# Replacements in a minibinder against a Bacteroidota N-acetyltransferase

The target was an N-acetyltransferase from Bacteroidota.

Target sequence: MDNERIIVQLELSEQRGMFFIEKEGEKIAFMTFRYSDNFHIIVDHTRVNDTYRNKGYAKLLLEHMVNYAKKNQFIIIPVCSFVSYELSHNPDYKNLAKE

Starting binder: SQEARMIREEIEFTLEDIADLERELRELEESGEAGSEKGRKRRRFIERDIRLYRERLRELEEELRKEEAAAQ

Folding the sequences together gives this model.
């Protein structure tokens, strides 16, 4: 049996969105955001279920979030500590965050 | 609506985070490290995060009320 690909899904509504990874009908990792205005999104919650920690899922979710922000010309307002740390300390993510 | 469903889901996640932090606080208070400088600093951070998540929970509940009222 081949290893399953890790697929990051995106769910959107009028005021918010969520990037997530699902296994067996359960969201095992997710990252939520809200639209602040036409130019900013607030990224406010990141969670990875304990049994799936240390597999790079939070960083994968962030990669998708960053690509989304770039594509739609959003600046990220990081409220959650993981995203705030990564955007502050990873040079690949310069100019994507507002304090 | 999809907005309301996603708000309810965020409420559930926020409640889980609060519960996890409350459990961590109890474990810290029961540990041999609770009185140390490191333990007191960690306690303050946990307590701050609980307050922030409770405030977020109140905001989410208000957003849900507005969304459900708008759907009427």
């Amino acid at each position: 049996m081949d290893n399953e690909r890790i697929i990051v899904q995106l769910e959107l509504s009028e005021q918010r969105g969520m990037f997530f990874i699902e296994k067996e009908g359960e969201k095992i990792a997710f990252m939520t955001f809200r639209y602040s205005d036409n130019f900013h999104i607030i990224v406010d919650h990141t969670r990875v279920n304990d049994t799936y920690r240390n597999k790079g899922y939070a960083k994968l979710l962030l990669e998708h979030m960053v690509n989304y922000a770039k594509k739609n010309q959003f600046i990220i307002i990081p409220v959650c500590s993981f995203v705030s740390y990564e955007l502050s300390h990873n040079p690949d993510y310069k100019n994507l965050a507002k304090e | 609506s999809q907005e309301a469903r996603m708000i309810r889901e965020e409420i559930e996640f926020t409640l889980e985070d609060i519960a996890d932090l409350e459990r961590e606080l109890r474990e810290l208070e029961e540990s041999g490290e609770a009185g140390s400088e490191k333990g007191r600093k960690r306690r303050r951070f946990i307590e701050r995060d609980i307050r922030l998540y409770r405030e977020r929970l109140r905001e989410l509940e208000e957003e849900l009320r507005k969304e459900e009222a708008a759907a009427q």

Every structure and binding outcome here was predicted from a modelled interface, not measured.

## Round 1: Glu9Ile and Asp17Asn

Together, these replacements in the binder's first helix were computed to be unfavorable. Ile9 packed against target Met18, giving up the salt bridge that glutamate had made with Lys27. Asn17 kept a hydrogen bond to target Arg47 but lost the charge pairing there and the hydrogen bond to His45. Either replacement could have caused the decline, and the starting design remained the baseline.

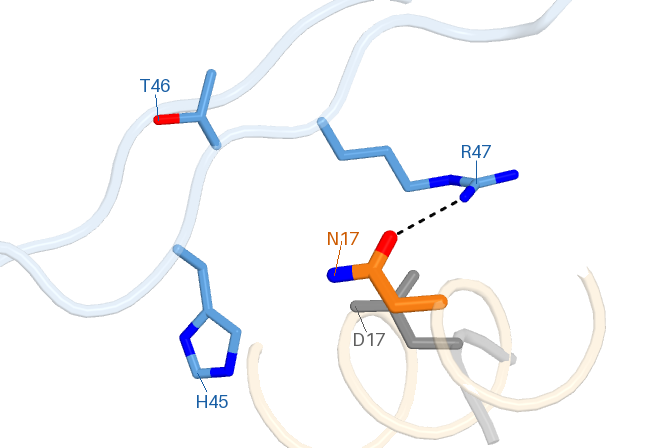
Asp17Asn beside target His45, Thr46 and Arg47, with the old side chain in gray, the new one in orange and target residues in blue. Throughout, dashed lines are the polar contacts of just the one model drawn; only those that persist from model to model count as bonds in the text.

## Round 2: Glu3Lys

The modelled interaction became much weaker with Glu3Lys. Near the start of the first helix, Glu3 had hydrogen-bonded to target Ser13 and the Gln15 backbone and formed a salt bridge with Arg16. The variant could not be placed reliably, plausibly because a positive side chain that cannot accept hydrogen bonds suited none of these partners.

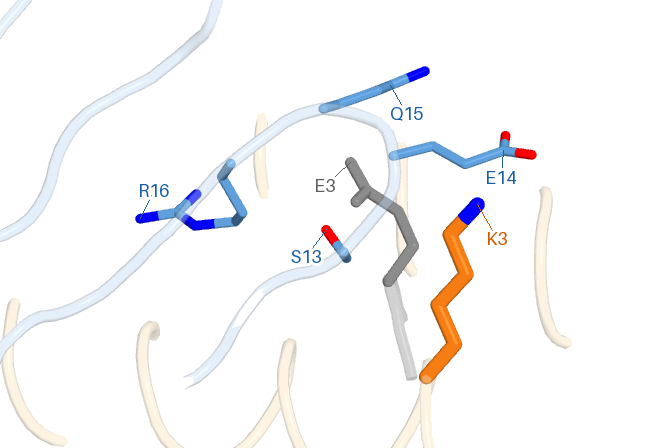
Glu3Lys with target Ser13, Glu14, Gln15 and Arg16.

## Round 3: Glu10Asp

Glu10Asp was computed to be strongly unfavorable. In the middle of the first helix, Glu10 had paired with target Arg16 while lying close to the negative Asp44. No dependable binding arrangement emerged for the variant. The shorter aspartate may have kept the repulsion while reaching the arginine less well, and it is also a poorer helix former.

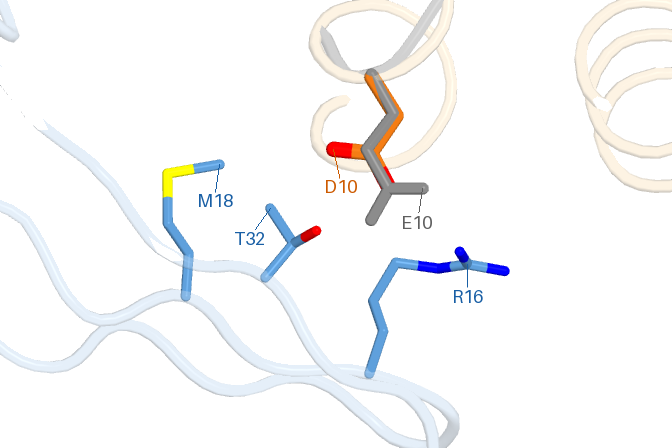
Glu10Asp laid onto the earlier design's pose, with target Arg16, Met18 and Thr32.

## Round 4: Glu3Pro

With Glu3Pro, the modelled interaction weakened. Proline made no consistent contact with the target, so the hydrogen bonds and salt bridge of Glu3 disappeared, and binder Ile7 no longer rested on target Arg16. The penalty was smaller than with lysine, suggesting that a positive charge here cost more than missing contacts alone. The baseline was still the starting design.

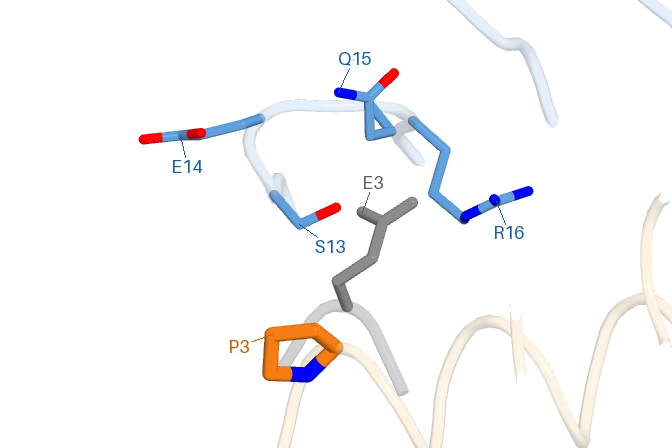
Glu3Pro alongside target residues Ser13 to Arg16.

## Round 5: Glu10Gln and Thr14Leu

This pair was computed to be favorable and became the baseline. Gln10 packed against target Thr32, shedding both the salt bridge to Arg16 and the like-charge encounter with Asp44. One helical turn along, Leu14 lay against target His45, which threonine had only grazed. Binder Asp20 lost its salt bridge to target Arg47.

Relief of repulsion and fuller nonpolar packing could each have outweighed the lost charge pairs, but their shares could not be separated.

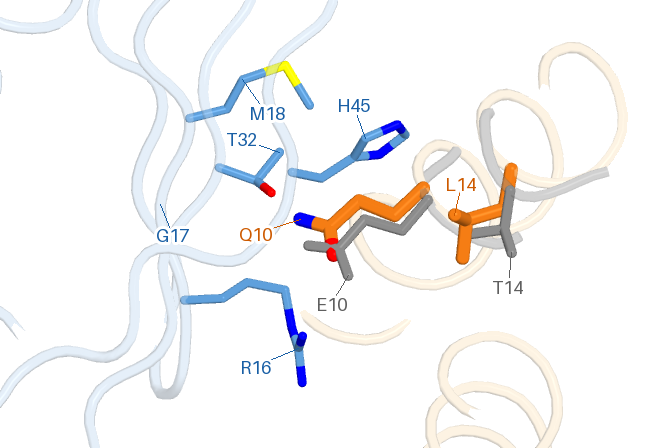
Glu10Gln and Thr14Leu among target Arg16, Gly17, Met18, Thr32 and His45.

## Round 6: Leu60His

Leu60His strengthened the modelled interaction and was carried forward. In the second helix, leucine had made only marginal contact with target Arg16, whereas histidine packed against Arg34. Binder Glu59 and Glu63 also gained salt bridges to Arg34. A flat, polar ring is a good neighbor for arginine, and it may have helped settle that side chain within reach of the glutamates.

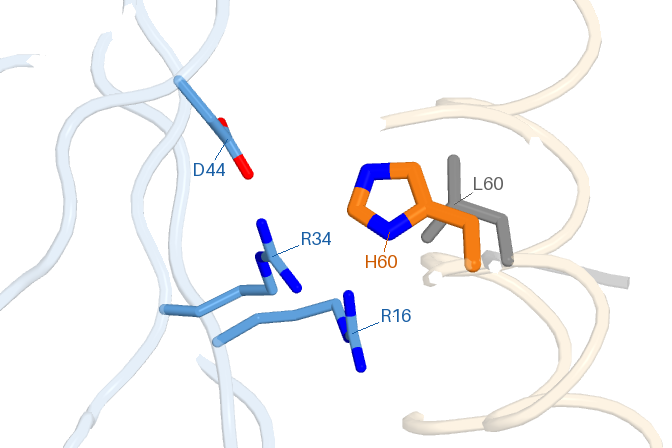
Leu60His near target Arg16, Arg34 and Asp44.

## Round 7: Met6Glu and Arg56Asn

The combination was computed to be highly unfavorable and was dropped. Binder Met6 had lain across target Glu11, Leu12, Ser13, Arg16 and Gly17, and glutamate exchanged that packing for a like charge beside Glu11. In the second helix, Asn56 hydrogen-bonded to target Arg34 in place of arginine's packing on Asp44 and Val79.

The binder shifted, and its Gln2 and Glu3 lost contacts with target Ser13. Met6Glu seemed the likelier cause, although it was not tested alone.

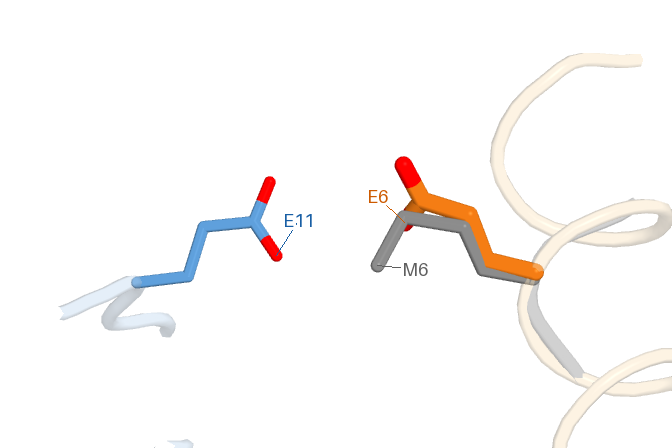
Met6Glu near target Glu11, with the old binder laid onto the new pose.

## Round 8: Arg56Thr

The modelled interaction grew stronger with Arg56Thr, which joined Gln10, Leu14 and His60 in the baseline. Arg56 had packed on target Asp44 and Val79 but brought a positive charge close to Arg34. Threonine kept the Asp44 contact without that charge, so reduced repulsion was a plausible explanation. The backbone of binder Phe13 also gained a hydrogen bond to target Arg47.

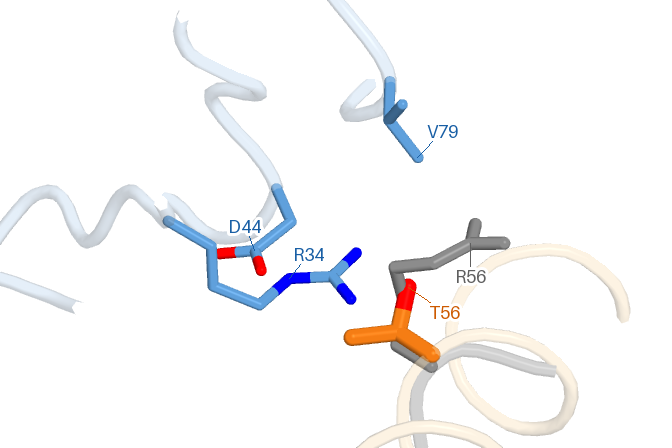
Arg56Thr with target Arg34, Asp44 and Val79.

## Round 9: Glu3Asp

Glu3Asp left the modelled interaction essentially unchanged, and glutamate stayed. Aspartate preserved the hydrogen bonds to target Ser13 and the backbone of Glu14 and Gln15. It lost the Arg16 salt bridge and sat near the charge of Glu14, while binder Gln10 picked up a hydrogen bond to Arg16. Accepting hydrogen bonds from this target loop appeared to matter more than the salt bridge.

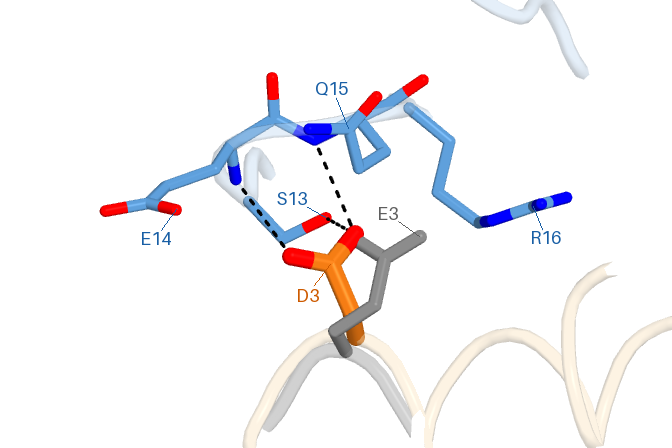
Glu3Asp beside target Ser13, Glu14, Gln15 and Arg16.

## Round 10: Glu9Ile and His60Leu

Combined, these replacements made the modelled interaction far weaker. Ile9 lost the salt bridge to target Lys27 and only brushed Met18. Restoring Leu60 reduced the packing on target Arg34 to a glancing contact, and binder Phe13 came away from target Met18 and Lys27. New hydrogen bonds from binder Gln2 and Gln10 evidently did not compensate, and neither replacement was kept.

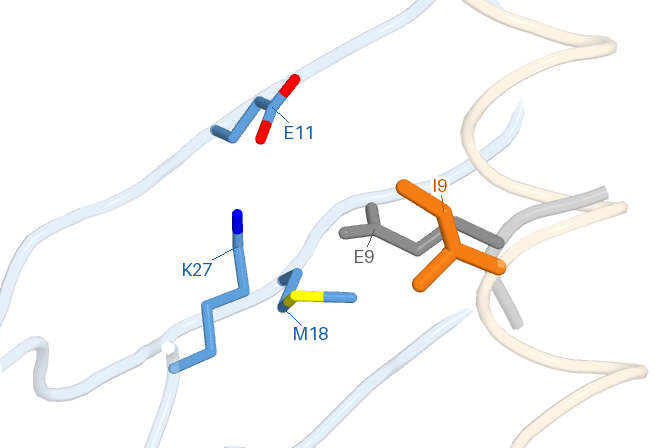
Glu9Ile with target Glu11, Met18 and Lys27.

## Round 11: Glu9Ile

On its own, Glu9Ile was computed to be strongly unfavorable, so it was sufficient for a large loss even with His60 present. Isoleucine again scarcely reached target Met18, and both the Lys27 salt bridge and the Phe13 backbone hydrogen bond to target Arg47 vanished. A branched, nonpolar side chain probably fitted poorly between the target's charged Glu11 and Lys27.

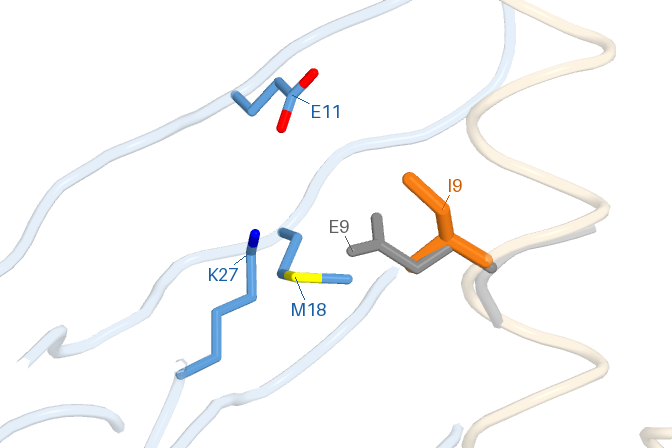
Glu9Ile as a single replacement, near target Glu11, Met18 and Lys27.

## Round 12: Glu9Gln

Glu9Gln was computed to be about neutral and was not adopted. Gln9 made only faint contact with target Glu11, Met18 and Lys27, losing the attraction to Lys27 together with the repulsion from Glu11. Those effects may have cancelled. Since the salt bridge proved dispensable, isoleucine's penalty more likely reflected its shape or lack of polarity.

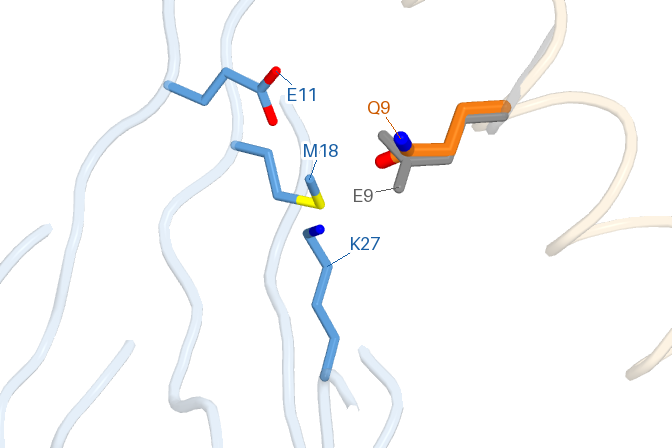
Glu9Gln among target Glu11, Met18 and Lys27.

## Round 13: Glu63Tyr

A large weakening of the modelled interaction followed Glu63Tyr. Late in the second helix, Glu63 had formed salt bridges with target Arg16 and Arg34, whereas tyrosine merely skimmed Gln15 and Arg16. Binder Met6 and Phe13 also lost some of their packing. The glutamate may therefore have helped seat both helices, and it remained in the baseline.

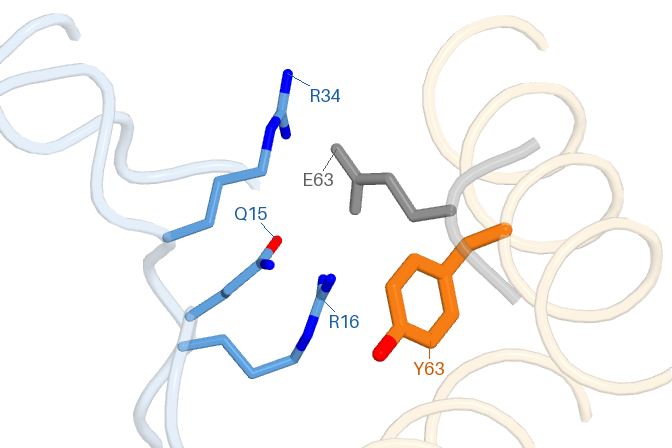
Glu63Tyr near target Gln15, Arg16 and Arg34.

## Round 14: Glu3Lys and Phe13Leu

These replacements were computed to be very unfavorable together. Lys3 retained packing on target Gln15 but none of glutamate's hydrogen bonds or its salt bridge. Phe13 had covered target Met18, Lys27 and Phe30, while the smaller leucine reached only Phe30. Because Glu3Lys had already been costly alone, the contribution of Phe13Leu remained uncertain.

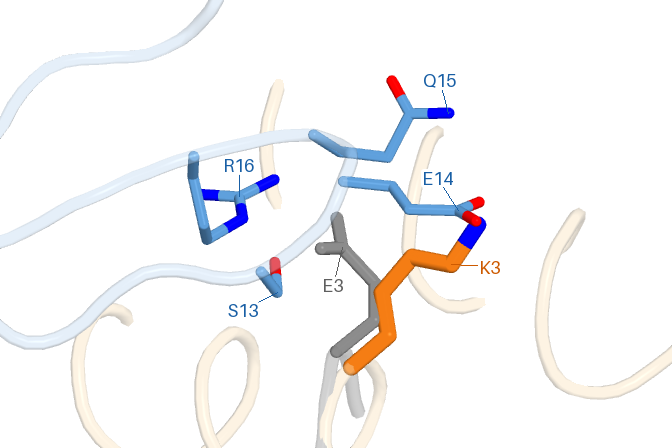
Glu3Lys against target residues Ser13 to Arg16.

## Round 15: Tyr53Phe

Tyr53Phe made no appreciable difference to the modelled interaction, so tyrosine was retained. Both rings packed from the second helix onto target His45, suggesting that the hydroxyl group contributed little.

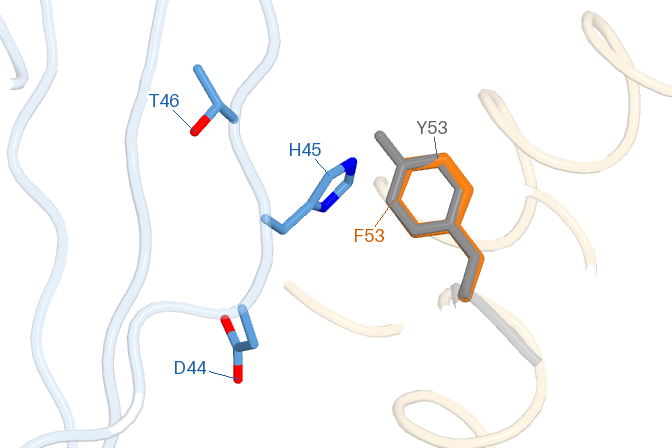
Tyr53Phe beside target Asp44, His45 and Thr46.

## Round 16: Tyr53Ile and Glu63Lys

The modelled interaction was weaker with this pair, and the baseline stood. Ile53 had no lasting target contact where tyrosine had met His45. Lys63 replaced the salt bridges to target Arg16 and Arg34 with a like charge near Arg16, and binder His60 slipped off Arg34. Either replacement could have contributed. The contacts did not explain why this charge reversal cost less than Glu63Tyr.

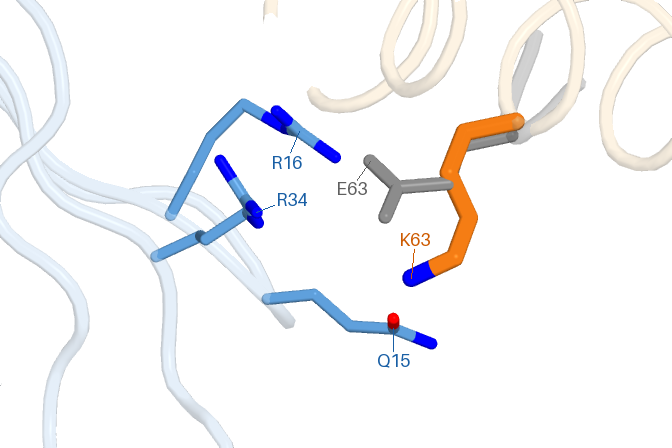
Glu63Lys with target Gln15, Arg16 and Arg34.

## Round 17: Met6His and Asp17Ser

This combination was computed to be severely unfavorable. The variant had no trustworthy placement, so its contacts could not be read. A rigid histidine may have failed to follow the target surface from Glu11 to Gly17 as methionine had, and serine lacked the charge with which Asp17 had paired with target Arg47. Their separate effects were unknown.

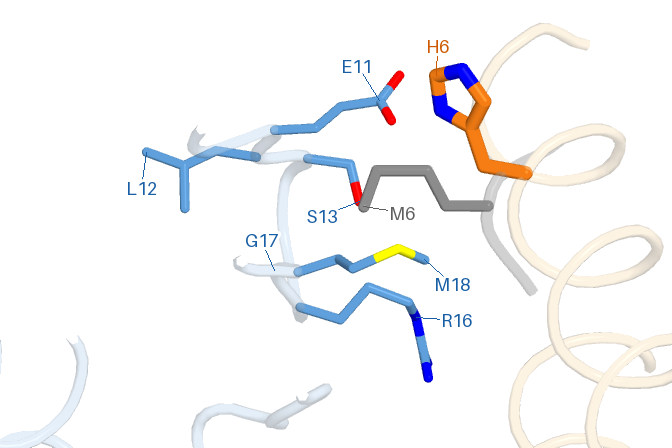
Met6His laid onto the earlier design's pose, with target Glu11, Leu12, Ser13, Arg16, Gly17 and Met18.

## Round 18: Glu3Lys and Asp17Asn

Pairing Glu3Lys with Asp17Asn greatly weakened the modelled interaction, and neither was kept. The binder's position on the target became uncertain. The replacements removed the acidic partners of target Arg16 and Arg47 at separate points along the first helix. Lysine alone had been similarly disruptive, so the result said little about Asn17.

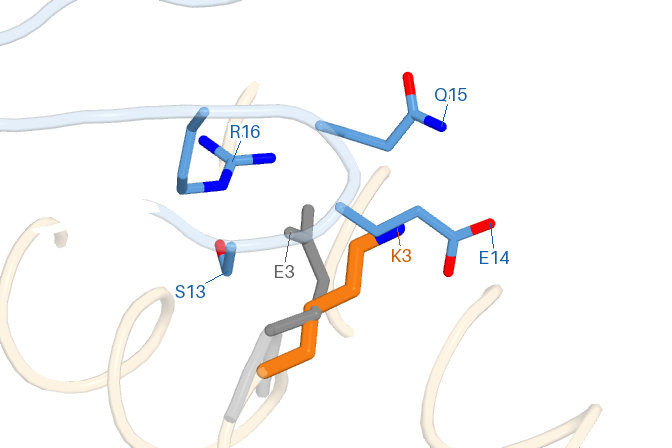
Glu3Lys laid onto the earlier design's pose, beside target Ser13, Glu14, Gln15 and Arg16.

## The final design

The best design was the baseline from round 8, carrying Glu10Gln, Thr14Leu, Arg56Thr and Leu60His. Its modelled interaction was much stronger than that of the starting binder, and its interface was predicted with confidence.

Final binder: SQEARMIREQIEFLLEDIADLERELRELEESGEAGSEKGRKRRRFIERDIRLYRETLREHEEELRKEEAAAQ

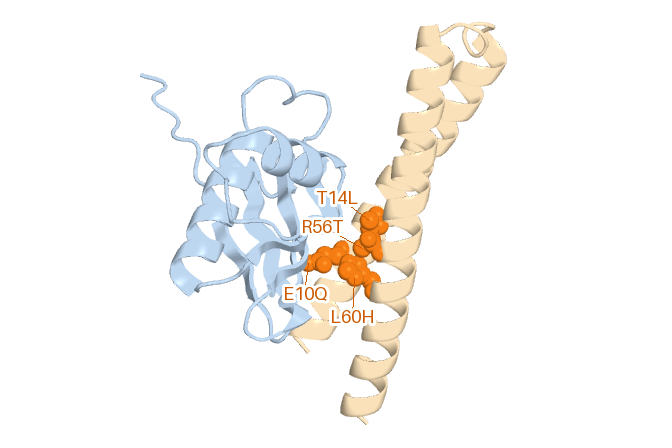
The whole final complex, with the target in pale blue, the binder in pale orange and side chains that differ from the start as orange spheres.

## What the predictions favored on this target

Along the binder's first helix, the predictions favored an acidic hydrogen-bond acceptor, Glu or Asp, at position 3 for the target's Ser13 to Gln15 stretch. Position 9 suited polar Glu or Gln between target Glu11 and Lys27. Gln10 and Leu14 were favored as a pair, packing on target Thr32 and His45. Met6 and Phe13 supplied broad packing, and Asp17 engaged target His45 and Arg47. Every variant that altered them was computed to be unfavorable, though each carried another replacement too.

On the second helix, the predictions favored complementing target Arg16 and Arg34 with acidic Glu63, a histidine ring at position 60 and a small, neutral threonine at position 56. Glu59 added a salt bridge to Arg34 but was never varied. Either Tyr or Phe served at position 53 against target His45.

The computed outcomes argued against Lys or Pro at binder position 3, Ile at 9, Asp at 10 and Tyr at 63, and more tentatively against positive charge at 56 or 63. A salt bridge was best judged with its surroundings: those at positions 9 and 10, each beside a like charge on the target, could be given up in designs with no predicted loss of binding.